Engineer: The target is a Streptococcus DegV family protein: MSYEEVVTEITAYQTKTKLLFVLAKVDNLVKNGRLSKLVGAVVGLLNIRMVGEASQDGKLELLQKARGAKKSLIAAFDELIKAGYVGGQIIIAHRNNLKFCQQFSEMVREKFPQAVIEVIPTSGLCSFYAEENGLLIGYEIQ

The starting nanobody, numbered sequentially like the target, is: DVQLVESGGGLVQPGGSLRLSCAASESIFEDDVLAWYRQGPGEQRELVAVIRRNDRTLYADSVKGRFTISRDNAKNMVYLLMSNLRPEDTAVYYCNRFLGRPWGQGTQVTVSS

This is the structural model for those sequences.
């Protein structure tokens, strides 16, 4: 399943469900022409993690950038709140980064004790674009 | 949010030179990562030059050796010196923090014979 297919299916399936990305590496996005070679080089050199969301037309939209893993979780949580998350269902998909997911889950649980959190590993093409240490965060807004 | 005001664009002949300036509304610090982007007719905005800590720079392959990004942190200014300009360099040029928002108005550079 391609990145665009994942984004399109979630957006079209439920208008009350949103998808955030936390990308630690962007090499495959560069190889597939989704990011320029220069953007990828600077992101890699500066240890920048991108926090983005899927647009209605399946494109990645950058919401924040953060240097380092911890700041990227804070940025993702900030975007979750801005988007209207109030403690509903949230699914956190990771590629080989369960500890990172647990940290994000703790942040969610602290603010929203009744949150229904599910942590799963990514599979298929979503794992390819998320790359090592990436997260996909699907959540309800109400 | 941060405002960035680009200036210095204009009409130049192929092979010519032009210096773009960018005034930031907020202080520029040494650890800031600053960039020039451009958007050609019907194209998406693309990153062309980056300057970071210790004035280290990176460039898109299409402008390497022809463009030079620089900055003056005391004056809150970013510059782009463009040399040996080609028709394909025609674009609106924007400055910003790397991956920053929002965008300024940009400054038009037109390279034509």
């Amino acid at each position: 399943m391609s990145y665009e297919e994942v984004v399109t299916e979630i957006t079209a399936y439920q208008t009350k469900t949103k998808l955030l990305f936390v990308l630690a590496k962007v090499d495959n996005l560069v190889k597939n022409g989704r990011l320029s070679k220069l953007v990828g080089a600077v992101v890699g050199l500066l240890n920048i993690r991108m926090v983005g969301e899927a647009s209605q037309d399946g494109k990645l939209e950058l919401l924040q950038k953060a240097r380092g893993a911890k700041k990227s979780l804070i940025a993702a949580f900030d975007e979750l709140i801005k988007a209207g998350y109030v403690g509903g269902q949230i699914i956190i998909a990771h590629r080989n980064n369960l500890k990172f997911c647990q940290q994000f889950s703790e942040m969610v649980r602290e603010k929203f004790p009744q949150a229904v959190i599910e942590v799963i590993p990514t599979s298929g093409l979503c794992s390819f674009y998320a790359e090592e240490n990436g997260l996909l965060i699907g959540y309800e807004i109400q | 949010d941060v405002q960035l005001v680009e200036s210095g664009g204009g009409l130049v002949q192929p092979g010519g030179s032009l210096r773009l300036s960018c005034a930031a509304s907020e202080s520029i610090f040494e650890d800031d990562v600053l960039a020039w982007y451009r958007q050609g007719p019907g194209e998406q905005r693309e990153l062309v030059a980056v300057i970071r800590r210790n004035d280290r720079t990176l460039y898109a392959d299409s402008v390497k050796g022809r463009f030079t990004i620089s900055r003056d942190n005391a004056k809150n200014m970013v510059y782009l010196l463009m040399s040996n300009l080609r028709p394909e360099d025609t674009a609106v040029y924007y400055c910003n923090r790397f991956l920053g928002r929002p965008w300024g108005q940009g400054t038009q550079v037109t390279v034509s014979s």

Analyst: All structures and outcomes here are a structural model's predictions, plausible but unverified by measurement.

Engineer: In CDR3, F98 packs against target V39, V42, V43 and I48 and makes a backbone hydrogen bond with K65, while L99 contacts target L62 and K65. Is F98Y+L99N expected to enhance or reduce affinity?

Analyst: To reduce it sharply, with no reliable pose. Both mutations add polarity against largely hydrophobic surface, which may be costly.

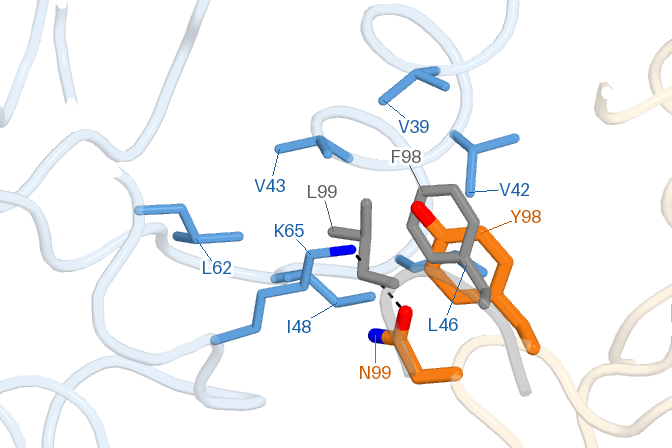
F98Y+L99N near target V39, V42, V43, I48, L62 and K65, with old side chains gray, new ones orange and target residues blue. The close-ups each come from a single predicted structure, whose polar contacts are dashed; the text counts only contacts that most of the models share.

Engineer: CDR3's R101 grazes target L62 and L63. If the starting design acquires F98G+R101H, which way would binding move?

Analyst: Far downward, most likely; the model cannot place the binder confidently. Glycine probably leaves the ring's hydrophobic site empty, though R101H may contribute.

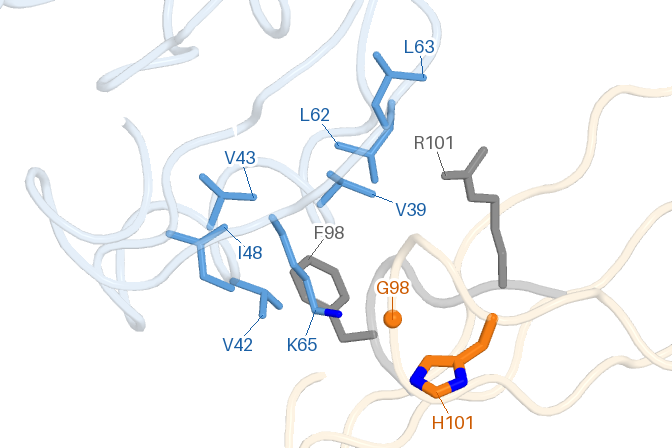
F98G+R101H, laid onto the earlier pose, near target V39, V42, V43, I48, L62 and L63.

Engineer: G100, also in CDR3, has no steady contact. After F98K+G100Q, does predicted binding go down?

Analyst: Yes, steeply, and the pose is uncertain. Burying lysine's charge among the target's valines is a plausible cause. The starting design remains the baseline.

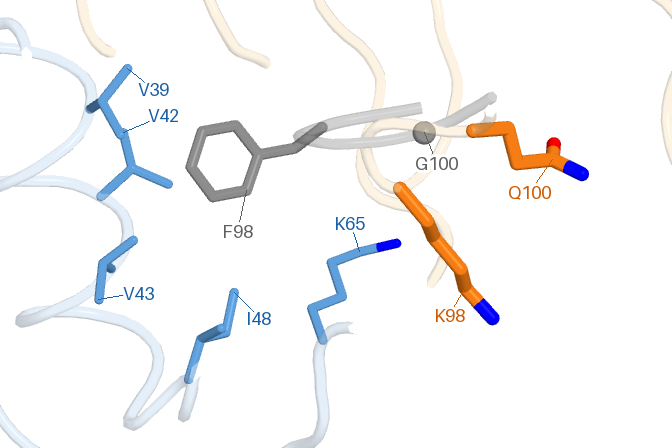
F98K+G100Q, laid onto the earlier pose, near target V39, V42, V43 and I48.

Engineer: In CDR2, N54 has no steady contact, and L58 brushes target L38, A41 and L45. Does N54G+L58D reduce predicted affinity?

Analyst: No, it seems steady, so the baseline stays. G54 remains free, and D58 brushes target L38, V42 and L45. Binder F98 gains target L46, while binder R52 loses L45. Position 58 may be exposed enough to tolerate charge.

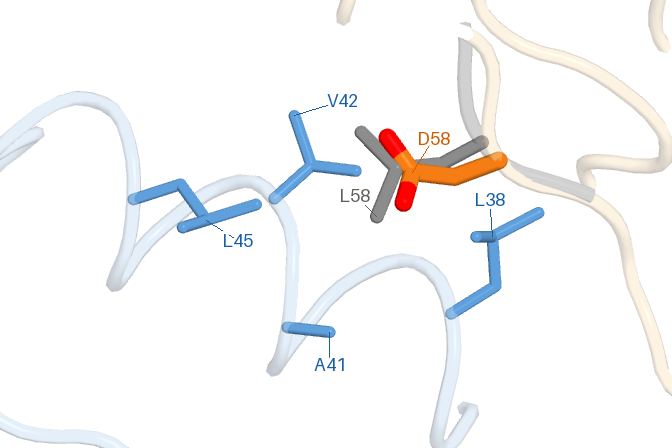
L58D near target L38, A41, V42 and L45.

Engineer: CDR2's R52 rests against L45 on a target helix. Is the R52L variant predicted to be a poorer binder?

Analyst: No, a better one, and it becomes the baseline. L52 only grazes target L45, but binder R56 now packs there. Binder D31 gains a salt bridge with target K65, and binder L99 reaches target Q64. Leucine may suit this nonpolar surface better and let its neighbours settle.

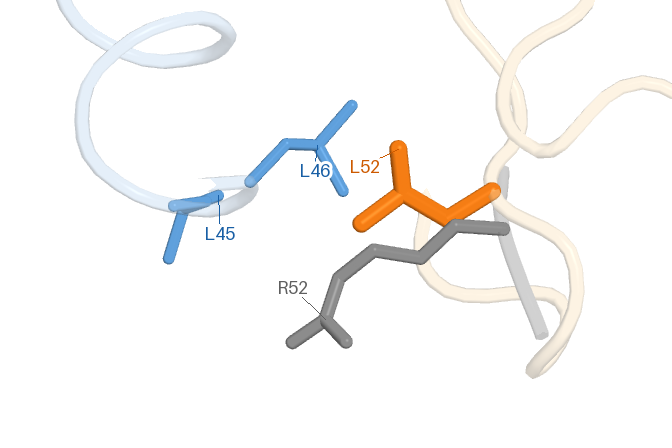
R52L near target L45 and L46.

Engineer: V50 in CDR2 sits against target V42. Does V50R weaken the modelled interaction?

Analyst: Yes, greatly, leaving no dependable pose. A long, charged side chain probably cannot fit this close hydrophobic contact.

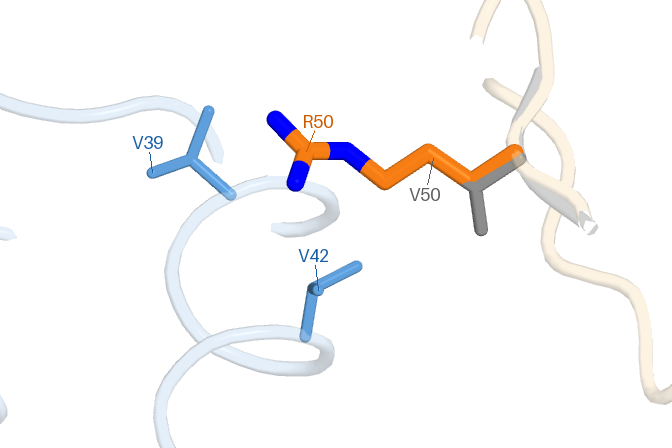
V50R, laid onto the earlier pose, near target V39 and V42.

Engineer: CDR1's V33 contacts target V42 and L46. Is V33L expected to enhance or reduce affinity?

Analyst: Neither, so it is not kept. L33 contacts target L46 and K65. Binder L52 and L58 gain target L46 and V42 respectively, while binder L99 loses Q64. The extra bulk seems merely to redistribute packing.

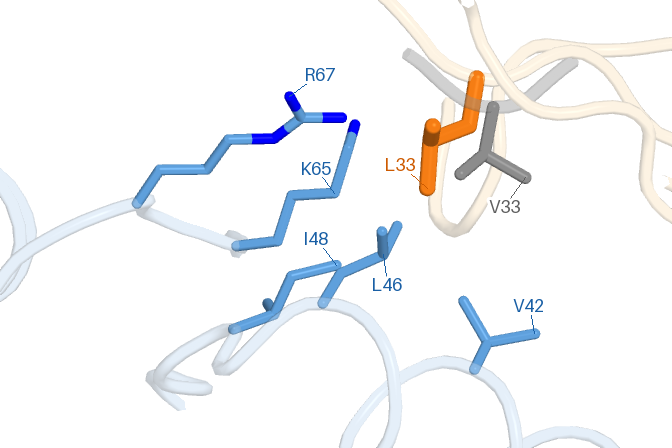
V33L near target V42, L46 and K65.

Engineer: CDR2's Y59 skims target L38, and F98 packs against target V39, V42 and V43. With Y59H+F98R, where would binding move?

Analyst: Downward, most likely, with no trustworthy pose. Charge at 98 is again the suspect, though Y59H is not tested separately.

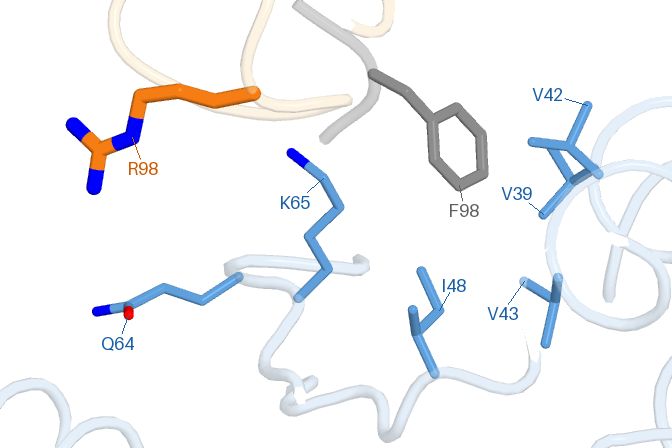
F98R, laid onto the earlier pose, near target V39, V42 and V43.

Engineer: At the same positions, does predicted binding go down after Y59A+F98W?

Analyst: No, it goes up, and both mutations join the baseline. A59 still skims target L38. W98 keeps the backbone hydrogen bond and covers target V42, V43, L46, I48, M50 and K65. Binder D32 replaces D31 as target K65's partner, and binder R101 trades a salt bridge with target E79, unfavorably close to K82, for one with E61. The broader ring and better charge pairing may both help, but neither mutation is isolated.

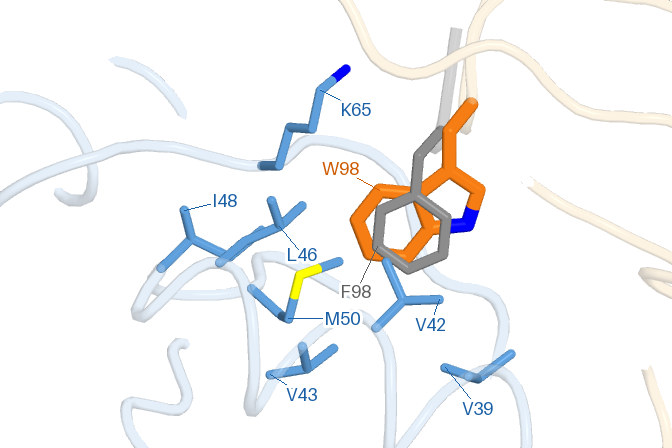
F98W near target V42, V43, L46, I48, M50 and K65.

Engineer: L58 now packs against target L45. Does L58V+W98F+R101E, which also alters that ring and the E61 salt bridge, reduce predicted affinity?

Analyst: Yes, it seems to fall sharply, and no convincing pose emerges. Phenylalanine served at 98 before, so I suspect repulsion between binder E101 and target E61, though L58V may matter.

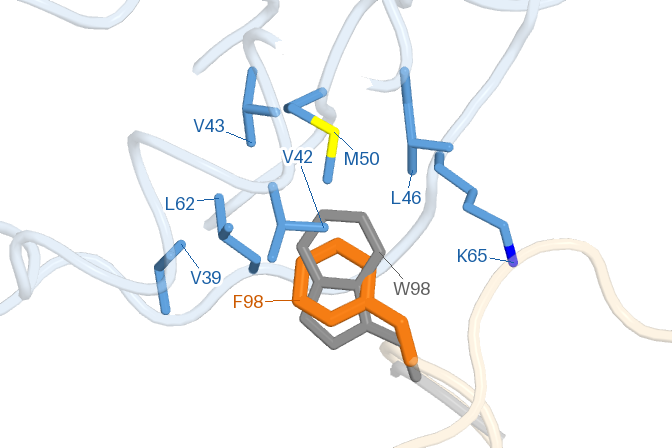
W98F near target V39, V42, V43, L46 and M50.

Engineer: Beside W98, L99 contacts target L62, Q64 and K65, while G100 has no steady partner. Is W98F+L99F+G100R predicted to bind more poorly than the baseline?

Analyst: No, far better, making it the new baseline. F98 covers target V39, V42, V43, I48, M50 and K65. F99 packs against target V39 and L62 and forms a backbone-to-backbone hydrogen bond with Q64, which R100 also leans on. Binder D31 and D32 pair with target K65 and R67, and binder L58 shifts to target L38. Adjacent rings may bridge the target's helix and strand while anchoring the loop's backbone, but the credit belongs to the combination.

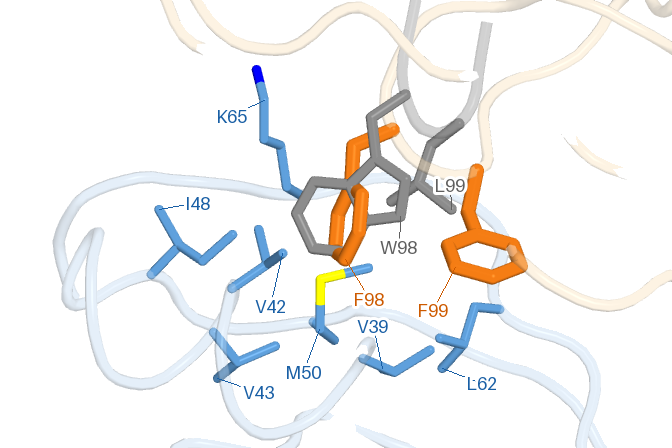
W98F+L99F near target V39, V42, V43, I48, M50, L62 and K65.

Engineer: V50 still rests on target V42. Does V50P weaken the modelled interaction?

Analyst: No, it is essentially unaffected, and valine stays. P50 contacts target L38 and V42. Unlike arginine, proline is compact and nonpolar, which probably suffices here.

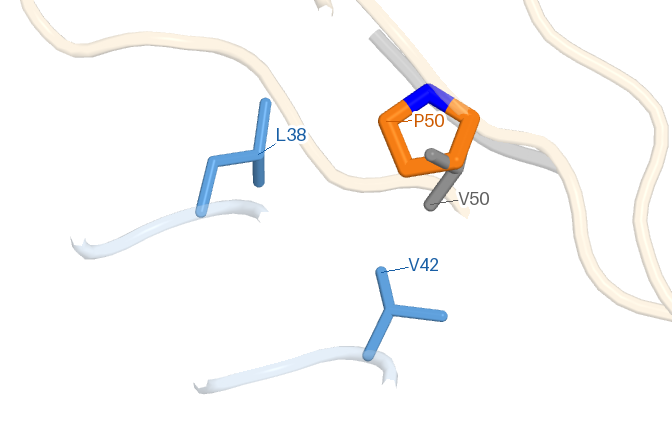
V50P near target L38 and V42.

Engineer: L58 contacts target L38, F98 fills its hydrophobic site, and R101 forms salt bridges with target E53 and E61. Is L58V+F98W+R101H expected to enhance or reduce affinity?

Analyst: To reduce it greatly, with the pose unresolved. Mostly neutral histidine would replace those bridges poorly. Tryptophan, accepted earlier, might also crowd binder F99.

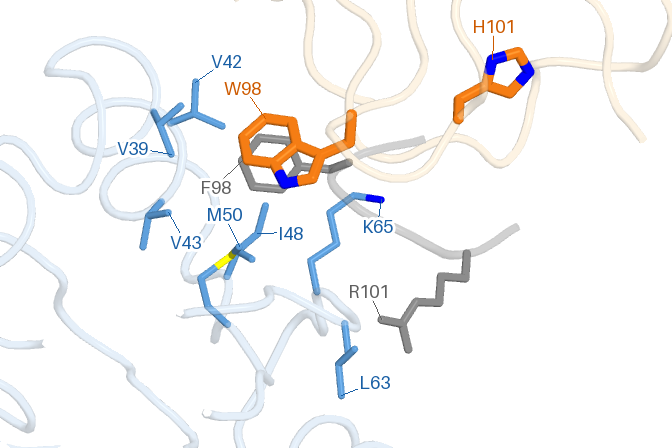
F98W+R101H near target V39, V42, V43, I48, M50 and L63.

Engineer: CDR1's D31 pairs with target K65. If the baseline acquires D31Y+R101Y, which way would binding move?

Analyst: Downward, most likely. Y31 finds no steady partner, while Y101 packs against target Q64 and E79 and hydrogen-bonds to E79. New contacts elsewhere, including binder F99 with target M50, apparently cannot offset the lost salt bridges.

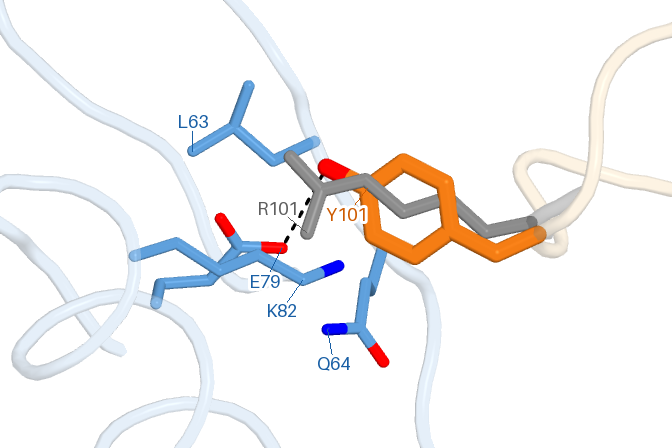
R101Y near target L63, Q64, E79 and K82, with the old binder laid onto the new pose.

Engineer: L58 and A59 sit by target L38, and R101 by the target's glutamates. After L58Y+A59F+R101Y, does predicted binding go down?

Analyst: Yes, a long way. Y58 moves to target L45, F59 only brushes L38, and Y101 grazes L63 and K82. Binder D31 loses target K65, and binder R56 loses L45. The rings seem to add little packing in exchange for the lost charge pairs.

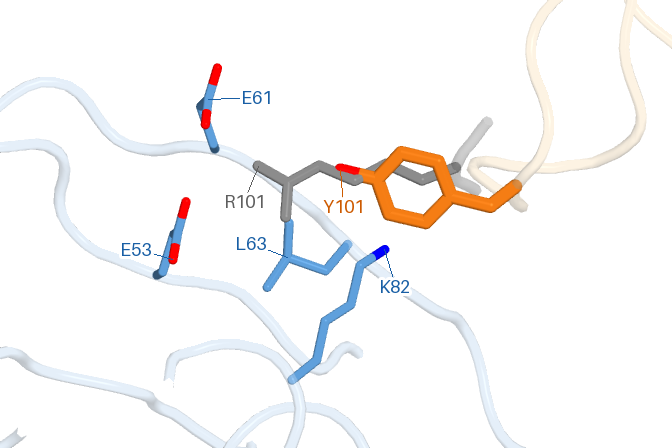
R101Y near target E53, E61, L63 and K82.

Engineer: R100 lies against target Q64. Does R100I reduce predicted affinity?

Analyst: Yes, it seems to decrease. I100 only skims target L63 and K65. Binder R97 gains a backbone hydrogen bond with target K65, but binder D31 loses its salt bridge and F98 loses target V43. Arginine's long, flexible chain probably seats the loop better than branched isoleucine.

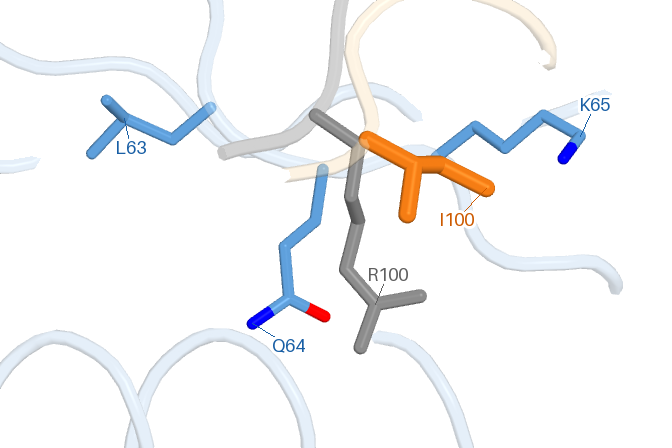
R100I near target L63, Q64 and K65.

Engineer: Is R101G, changing only the partner of target E53 and E61, predicted to be a poorer binder?

Analyst: Yes, far poorer. G101 makes no steady contact, and binder D31 loses target K65. This single mutation supports a major role for the arginine's salt bridges, although glycine may also loosen the loop.

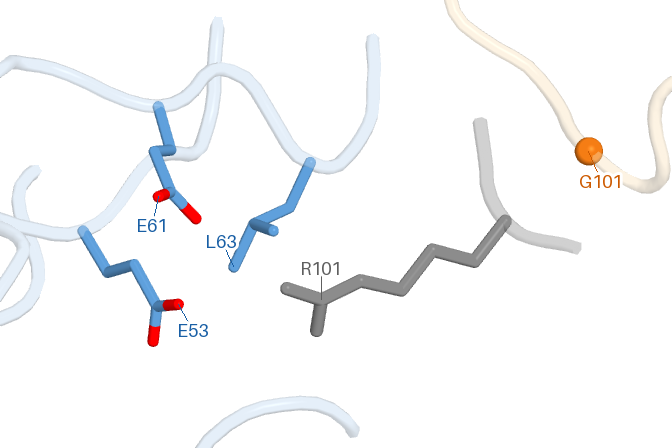
R101G near target E53, E61 and L63.

Engineer: Which design comes out best overall?

Analyst: The one carrying R52L+Y59A+L99F+G100R, with position 98 back to phenylalanine. It is predicted to bind far better than the start, with a confidently modelled interface: DVQLVESGGGLVQPGGSLRLSCAASESIFEDDVLAWYRQGPGEQRELVAVILRNDRTLAADSVKGRFTISRDNAKNMVYLLMSNLRPEDTAVYYCNRFFRRPWGQGTQVTVSS

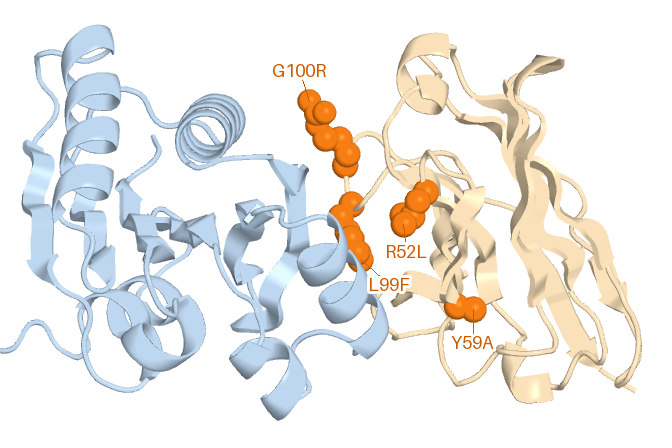
The final complex, with the target pale blue, the binder pale orange and side chains that differ from the start as orange spheres.

Engineer: What does this target want from a binder?

Analyst: The predictions favor a hydrophobic centre bordered by complementary charges. Binder position 98 wants a nonpolar aromatic ring against target V42, V43, I48 and M50, and the best combination pairs F98 with F99, which reaches target L62 and bonds to Q64's backbone. Against the target helix, they favor a compact nonpolar residue at binder 50 and leucine at 52, alongside framework L47.

At the edges, they favor binder R100 against target Q64, R101 facing target E53 and E61, and D31 and D32 facing target K65 and R67. Binder positions 33, 54 and 58 appear to tolerate some change. Avoid arginine at 50, isoleucine at 100 and losing the positive charge at 101. Glycine and polar or charged residues at 98 also look unfavorable, although they appear only alongside other mutations.